Student: The target is a 13 kDa GIY-YIG-like endonuclease from Ascovirus, and the site is a patch of its helices with neighboring strands and loops. The binder is a nanobody.

Target sequence: MADKNGWKLYMIQMVNGNIYTGASKDVERRFKMHCSGRGAKCLRGAQGLRLIWTSDETFTKSEALSLEYRLKRACDHHAKLIVSYCRPKDVRAFLSMTRKERSEMLKMKAAE

Starting nanobody: EVQLVESGGGLVQAGGSLRLSCVASGIDLPLLGMAWYRQPPGNERDWVATIDIFGTGYADSVKGRFTVSRDNAKNTLYLQMNSLEPEDTATYYCWDRVNKIWGQGTLVTVSS

Backbone model:
Amino acid sequence: MADKNGWKLYMIQMVNGNIYTGASKDVERRFKMHCSGRGAKCLRGAQGLRLIWTSDETFTKSEALSLEYRLKRACDHHAKLIVSYCRPKDVRAFLSMTRKERSEMLKMKAAE
Amino acid sequence: EVQLVESGGGLVQAGGSLRLSCVASGIDLPLLGMAWYRQPPGNERDWVATIDIFGTGYADSVKGRFTVSRDNAKNTLYLQMNSLEPEDTATYYCWDRVNKIWGQGTLVTVSS
């Protein structure tokens, strides 16, 4: 069983385009909690929530929470759109990219 | 330098239509998150519509009546406003989330 490494990162988009970053062992269940208003405070009352990204990688709880913090603090809105649209296989590599490298990744992906 | 210039505002009768434009220069905005906001007289600036790489979103008060779109060749963001009501009277602003730049605003007045 991959229980210790079952945590994933995810992004939810609100109807106004704002993006919420989270980590969970069961992203689908956590997303349903957000939609019902029982999840994160900043999502309560929000309508039209969309789960736009779930990481392909799994992590330990400690790793996922650390990466969630880094995604929340180190990434602006533009970077959050890029990770969600481009779906990089390696989240740590994405976090180490410069803004220029991320923008180039977006341009390459959008041209497909 | 990045510039946002709105146009197309004016006086219109209730039930009428108006199309606002926001011309962007200095960057390729079709890959960036853009939004329309409005500020009714004596009130705070309210979100109206968003367009980004995942699609569009609308405030409940305008859904079904307003359509946000863009023309990549003209680097221009549009807001098509139909079935206008006196409550839609406001100064309308385009917003670039990446560069955190507001346009100058264009006044829309809807008379009964």

How do they meet?

Tutor: All the structures and effects we discuss are predictions from a model, with no experiment behind them. Numbering runs sequentially along each chain, not by an antibody scheme. The binder's framework residue W47 rests on target V15 and N16. In CDR2, T50 hydrogen-bonds to the backbone of target N16, D52 bonds to target Q13, and I53 lies against target Y85. Binder F54 nestles among target I52, L81, S84 and Y85. From CDR3, R97 and V98 reach target H77 and H78, respectively. Each mutant is made from the best design so far, the template, and judged against it.

Student: What does V98D in the binder's CDR3 do?

Tutor: It is computed to be favorable. Valine simply leans on target H78. Aspartate keeps that contact and adds a hydrogen bond from its backbone to target R99. Binder N99 also gains a bond to that arginine, and binder L29 meets target S103. A negative charge plausibly suits this basic neighborhood. The mutant becomes the template.

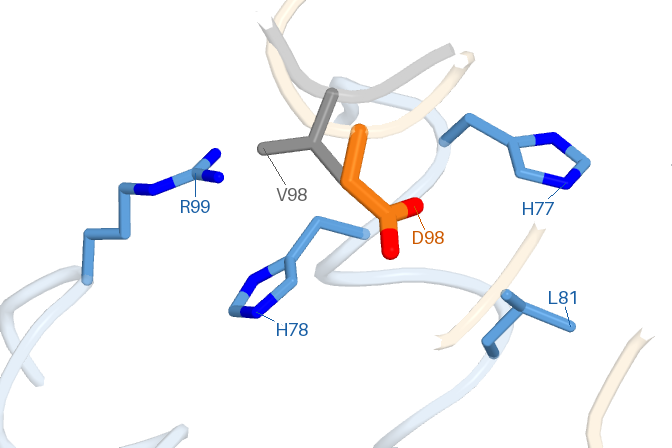
The V98D swap with target H77, H78, L81 and R99, showing the old side chain in gray, the new one in orange and target residues in blue. Dashes in these pictures mark polar contacts in a single prediction; the text counts only contacts that most of the models share.

Student: How about P30G in CDR1 with R97K in CDR3?

Tutor: Together they are computed to be favorable, and both carry forward. Proline only grazes target K107, and glycine has no lasting contact. Lysine does what arginine does in the template, lying against target G17 and H77 and hydrogen-bonding to target N18 and the N16 backbone. Binder L31 now meets target K107, while binder L29 leaves target S103. Removing proline may let CDR1 settle differently, but neither swap can be credited separately.

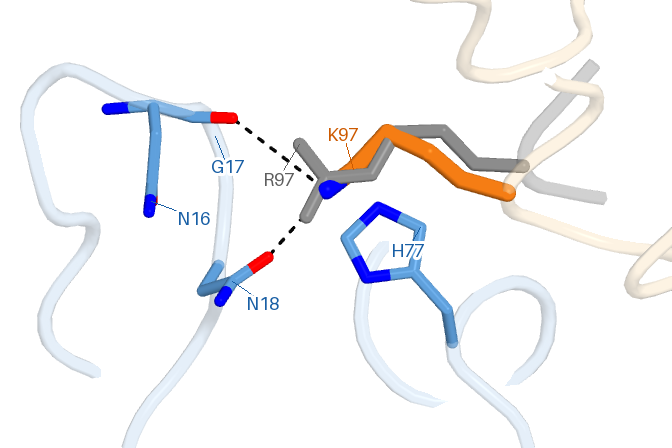
The R97K swap with target N16, G17, N18 and H77.

Student: And D52N with F54L, both in CDR2?

Tutor: That pair is computed to be strongly unfavorable, so the template stays. There, binder D52 bonds to target Q13 and touches target L81, while binder F54 covers target I52, L81, S84 and Y85. The mutant has no reliable placement, leaving no new contacts to inspect. Losing the charge, the broad aromatic ring or both could be responsible.

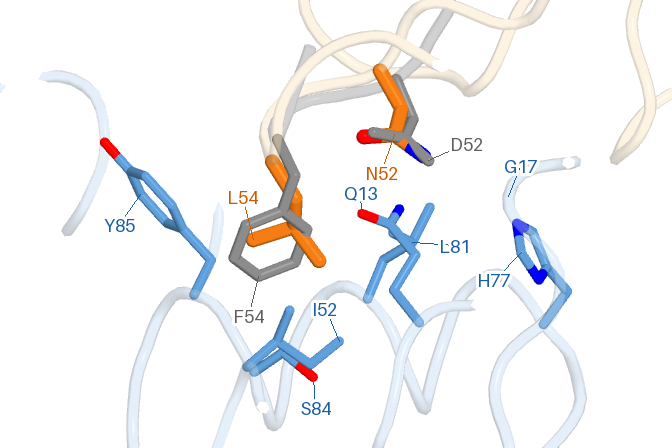
The F54L and D52N swaps with target Q13, G17, I52, H77, L81, S84 and Y85.

Student: What happens with L31I in CDR1?

Tutor: This swap is computed to be strongly unfavorable and is dropped. Leucine rests on the target helix at L106 and K107, whereas with isoleucine the arrangement of the complex becomes uncertain. The two are the same size, but isoleucine branches closer to the backbone, which may disturb the loop or its fit against the helix.

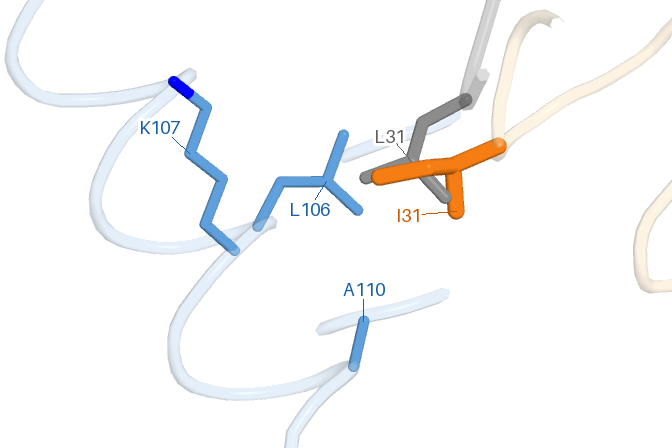
The L31I swap with target L106, K107 and A110.

Student: What about G33A, in the same loop?

Tutor: G33A is computed to be favorable and joins the template. Glycine just brushes target L81, and alanine brushes target H77 as well. Such light contacts explain little. The methyl group may fill a small gap, or alanine may steady the backbone, since it allows fewer conformations than glycine.

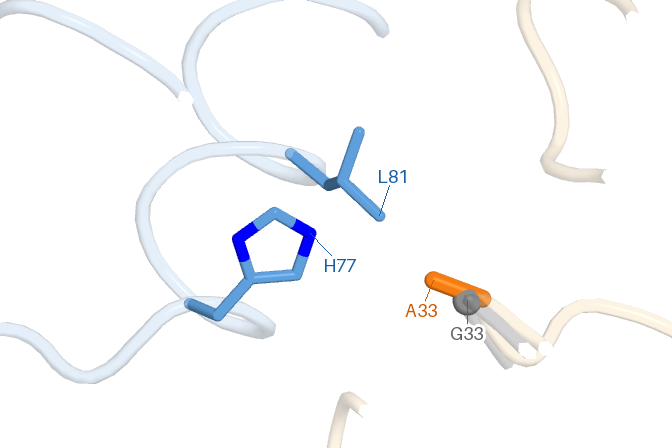
The G33A swap with target H77 and L81.

Student: Suppose the binder takes L31M and D52K together?

Tutor: The combination is computed to be strongly unfavorable, and neither is kept. In the template, binder L31 spans target L106, K107 and A110, and binder D52 bonds to target Q13 beside L81. The mutant cannot be positioned with confidence. A long, positive lysine might disrupt the short aspartate's bond, though this pair alone cannot tell us which swap matters.

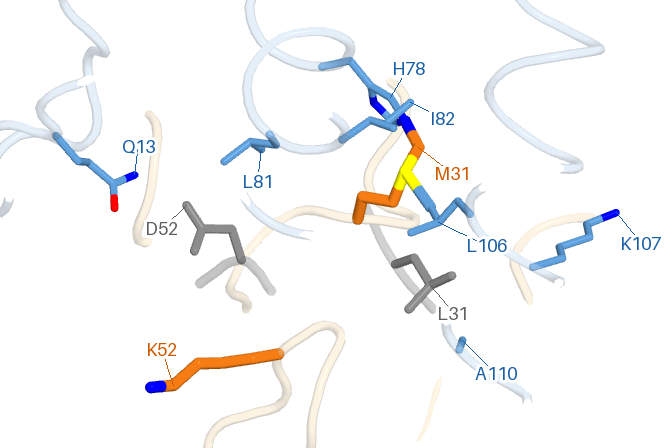
The L31M and D52K swaps with target Q13, H78, L81, I82, L106, K107 and A110.

Student: How does I53F in CDR2 fare?

Tutor: It is computed to be unfavorable, so isoleucine stays. Isoleucine lies against target Y85, and phenylalanine reaches target L81 and L106 too. Meanwhile, binder D98 loses its hydrogen bond to the backbone of target H78. The ring may nudge the interface out of register, though the contacts do not establish that. Touching more of the target need not improve a design.

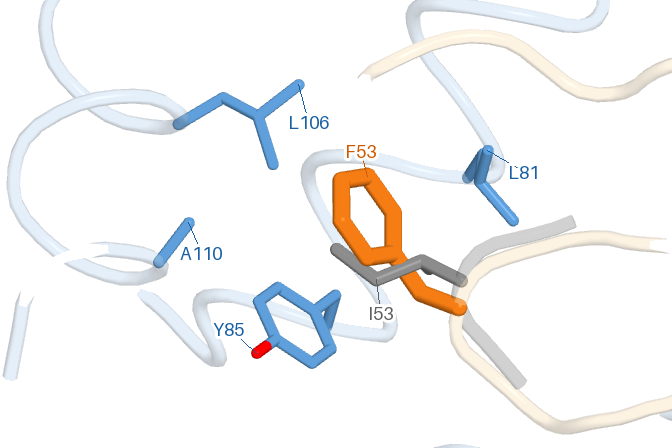
The I53F swap with target L81, Y85, L106 and A110.

Student: What of F54Y in CDR2 with D98Y in CDR3?

Tutor: This mutant is computed to be strongly unfavorable and is set aside. The template's F54 occupies the largely hydrophobic patch around target L81 and Y85, and its D98 hydrogen-bonds with target H78 and R99. With both tyrosines, no dependable complex emerges. An added hydroxyl at binder position 54 or a bulky ring at 98 could each be hard to accommodate.

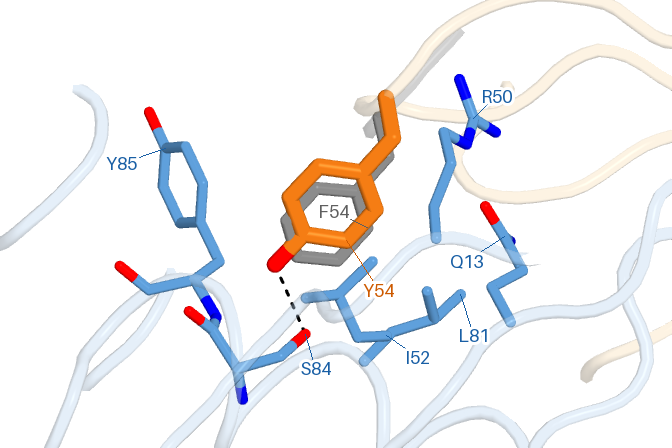
The F54Y swap with target Q13, R50, I52, L81, S84 and Y85.

Student: And L31K in CDR1 with G57Y in CDR2?

Tutor: They are computed to be strongly unfavorable, leaving the template unchanged. Glycine hardly reaches target V15, whereas tyrosine hydrogen-bonds to target Q13 and R50 and lies against G17. Binder L32 also gains target H78, L81 and I82. But lysine gives up leucine's hold on target L106, K107 and A110, binder K97 leaves target G17, and binder D98 loses its bonds to target H78. The binder seems to shift, with the new contacts failing to repay the losses. Either swap could drive that.

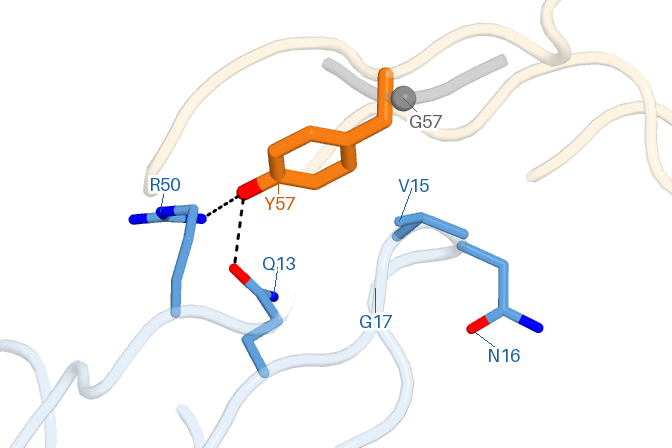
The G57Y swap with target Q13, V15, N16, G17 and R50.

Student: What does the binder swap D98N do?

Tutor: It is computed to be about neutral, so aspartate remains. Asparagine still rests on target H78, and it hydrogen-bonds to target D76 and the backbone of H77 and H78. The bonds from binder positions 98 and 99 to target R99 disappear, as does binder L31's contact with target K107. This looks like an even trade, suggesting that the negative charge is dispensable if another polar group takes over.

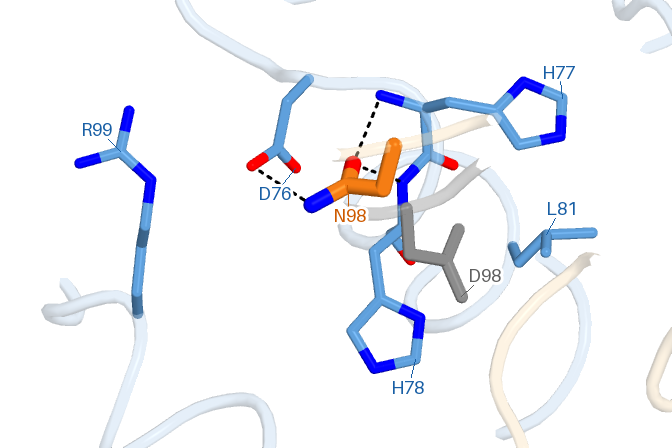
The D98N swap with target D76, H77, H78, L81 and R99.

Student: How about T50V in CDR2?

Tutor: The computed outcome is essentially unchanged, and the template keeps threonine. Valine has a similar shape and still sits against target N16, but lacks the hydroxyl to bond with its backbone. Binder D98 also loses its bond to the target H78 backbone. Neither bond appears essential, so losing the latter probably does not explain I53F by itself.

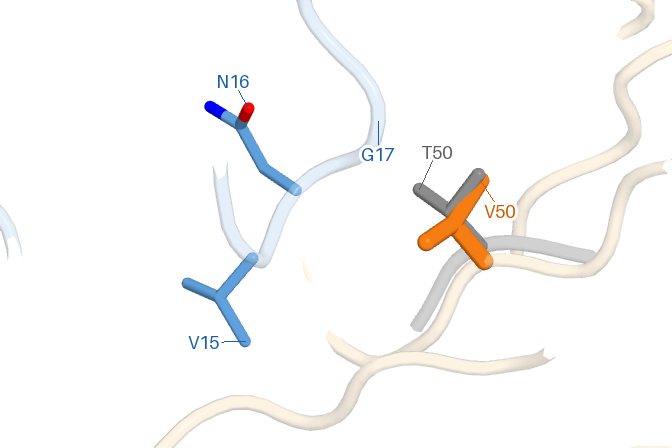
The T50V swap with target V15, N16 and G17.

Student: And L32V in CDR1?

Tutor: That is computed to be neutral too, and is not adopted. Leucine and valine both merely skim target H78. Binder I53 picks up target L81, and binder D98 exchanges its bond to the target H78 backbone for one to target H77. A side chain so lightly engaged can apparently shrink at little cost.

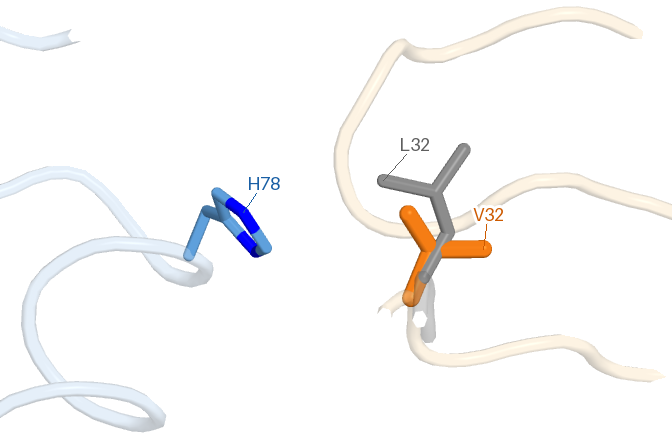
The L32V swap with target H78.

Student: What does the binder's L31M do on its own?

Tutor: Alone, it is computed to be roughly neutral, and leucine stays. Methionine keeps target L106 and K107 but not A110, while binder I53 gains target L81. A flexible hydrophobic chain seems able to stand in for leucine where the early-branching isoleucine cannot. This also points to D52K as the likely problem in the earlier pair.

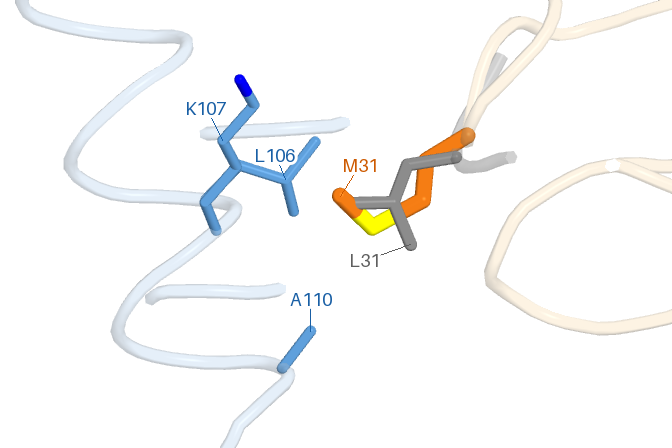
The L31M swap with target L106, K107 and A110.

Student: What about K97G in CDR3?

Tutor: K97G is computed to be strongly unfavorable and is discarded. Lysine lies along target G17 and H77 and hydrogen-bonds to target N18. With glycine, the binder has no well-defined position on the target. Removing the side chain probably breaks a bridge between the target's strand and helix, and may loosen CDR3.

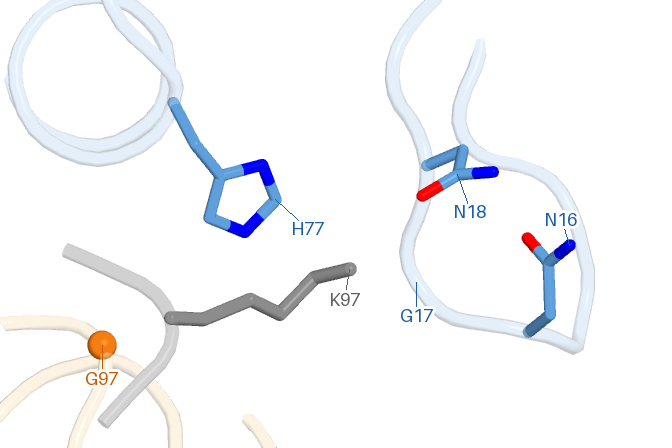
The K97G swap with target N16, G17, N18 and H77.

Student: How does Y58I in CDR2 compare?

Tutor: It is computed to be on a par with the template, which stays. Tyrosine makes only glancing contact with target V15, as does isoleucine, so the ring seems to contribute little at this edge of the interface.

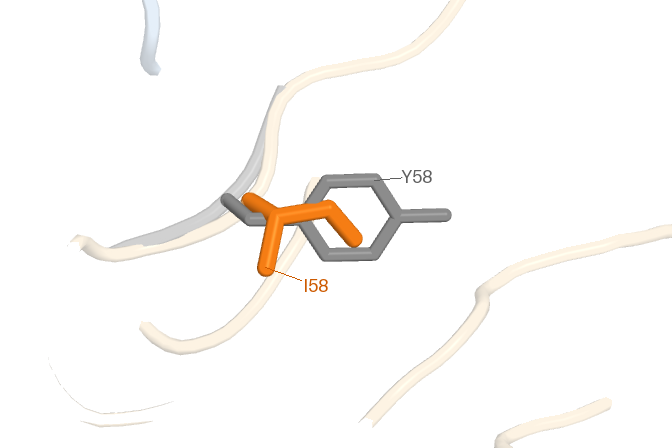
The Y58I swap, with no target residue near enough to be drawn.

Student: And the binder swaps F54Y and D98A together?

Tutor: These are computed to be unfavorable and are not kept. Tyrosine covers the same patch as phenylalanine and adds hydrogen bonds to target S84 and Y85, but the backbone bond to target R50 goes. Alanine still touches target H78, as binder L32 now does, yet loses aspartate's bonds to target H78 and R99. The setback is smaller than with F54Y and D98Y, suggesting that alanine fits more easily than tyrosine at binder position 98. The effect of F54Y alone remains unknown.

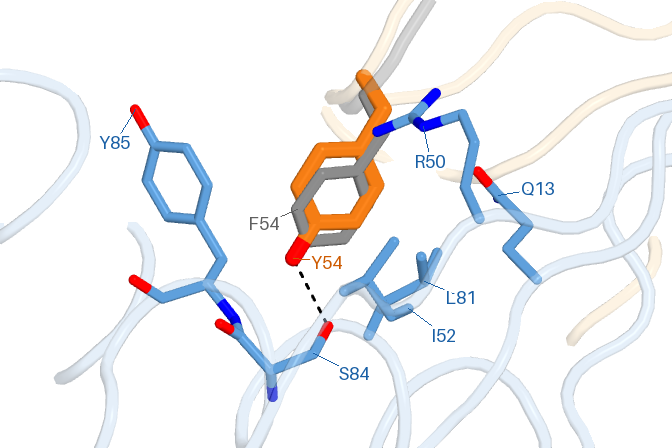
The F54Y swap with target Q13, R50, I52, L81, S84 and Y85.

Student: Which design is best overall?

Tutor: The template carrying P30G, G33A, R97K and V98D. It is computed to be far more favorable than the start, and its interface is predicted with confidence.

Final nanobody: EVQLVESGGGLVQAGGSLRLSCVASGIDLGLLAMAWYRQPPGNERDWVATIDIFGTGYADSVKGRFTVSRDNAKNTLYLQMNSLEPEDTATYYCWDKDNKIWGQGTLVTVSS

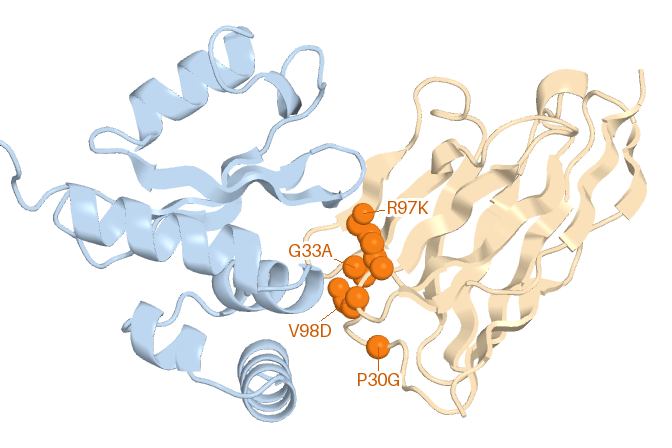
The whole final complex, with the target in pale blue, the binder in pale orange and side chains that differ from the start as orange spheres.

Student: So what does this target want from a binder?

Tutor: The predictions favor leucine or methionine at binder position 31, against the target helix bearing L106 and K107. At binder 97 they favor a long, basic side chain, lysine or arginine, reaching target G17, N18 and H77. At binder 98 they favor a compact hydrogen-bonding residue, aspartate or asparagine, beside target H78. Alanine is preferred to glycine at binder 33.

They also support keeping binder D52 facing target Q13, and binder F54 on the patch around target L81 and Y85, although that evidence comes from paired swaps. Binder W47 covers target V15 and N16 but is never varied, while binder positions 32, 50 and 58 tolerate the aliphatic replacements tried.

In the binder, the predictions argue against isoleucine at 31, phenylalanine at 53 and glycine at 97, and, less directly, against lysine at 31 or 52 and tyrosine at 98. They favor side chains that fit while preserving the existing anchors over bulkier ones that merely add contacts.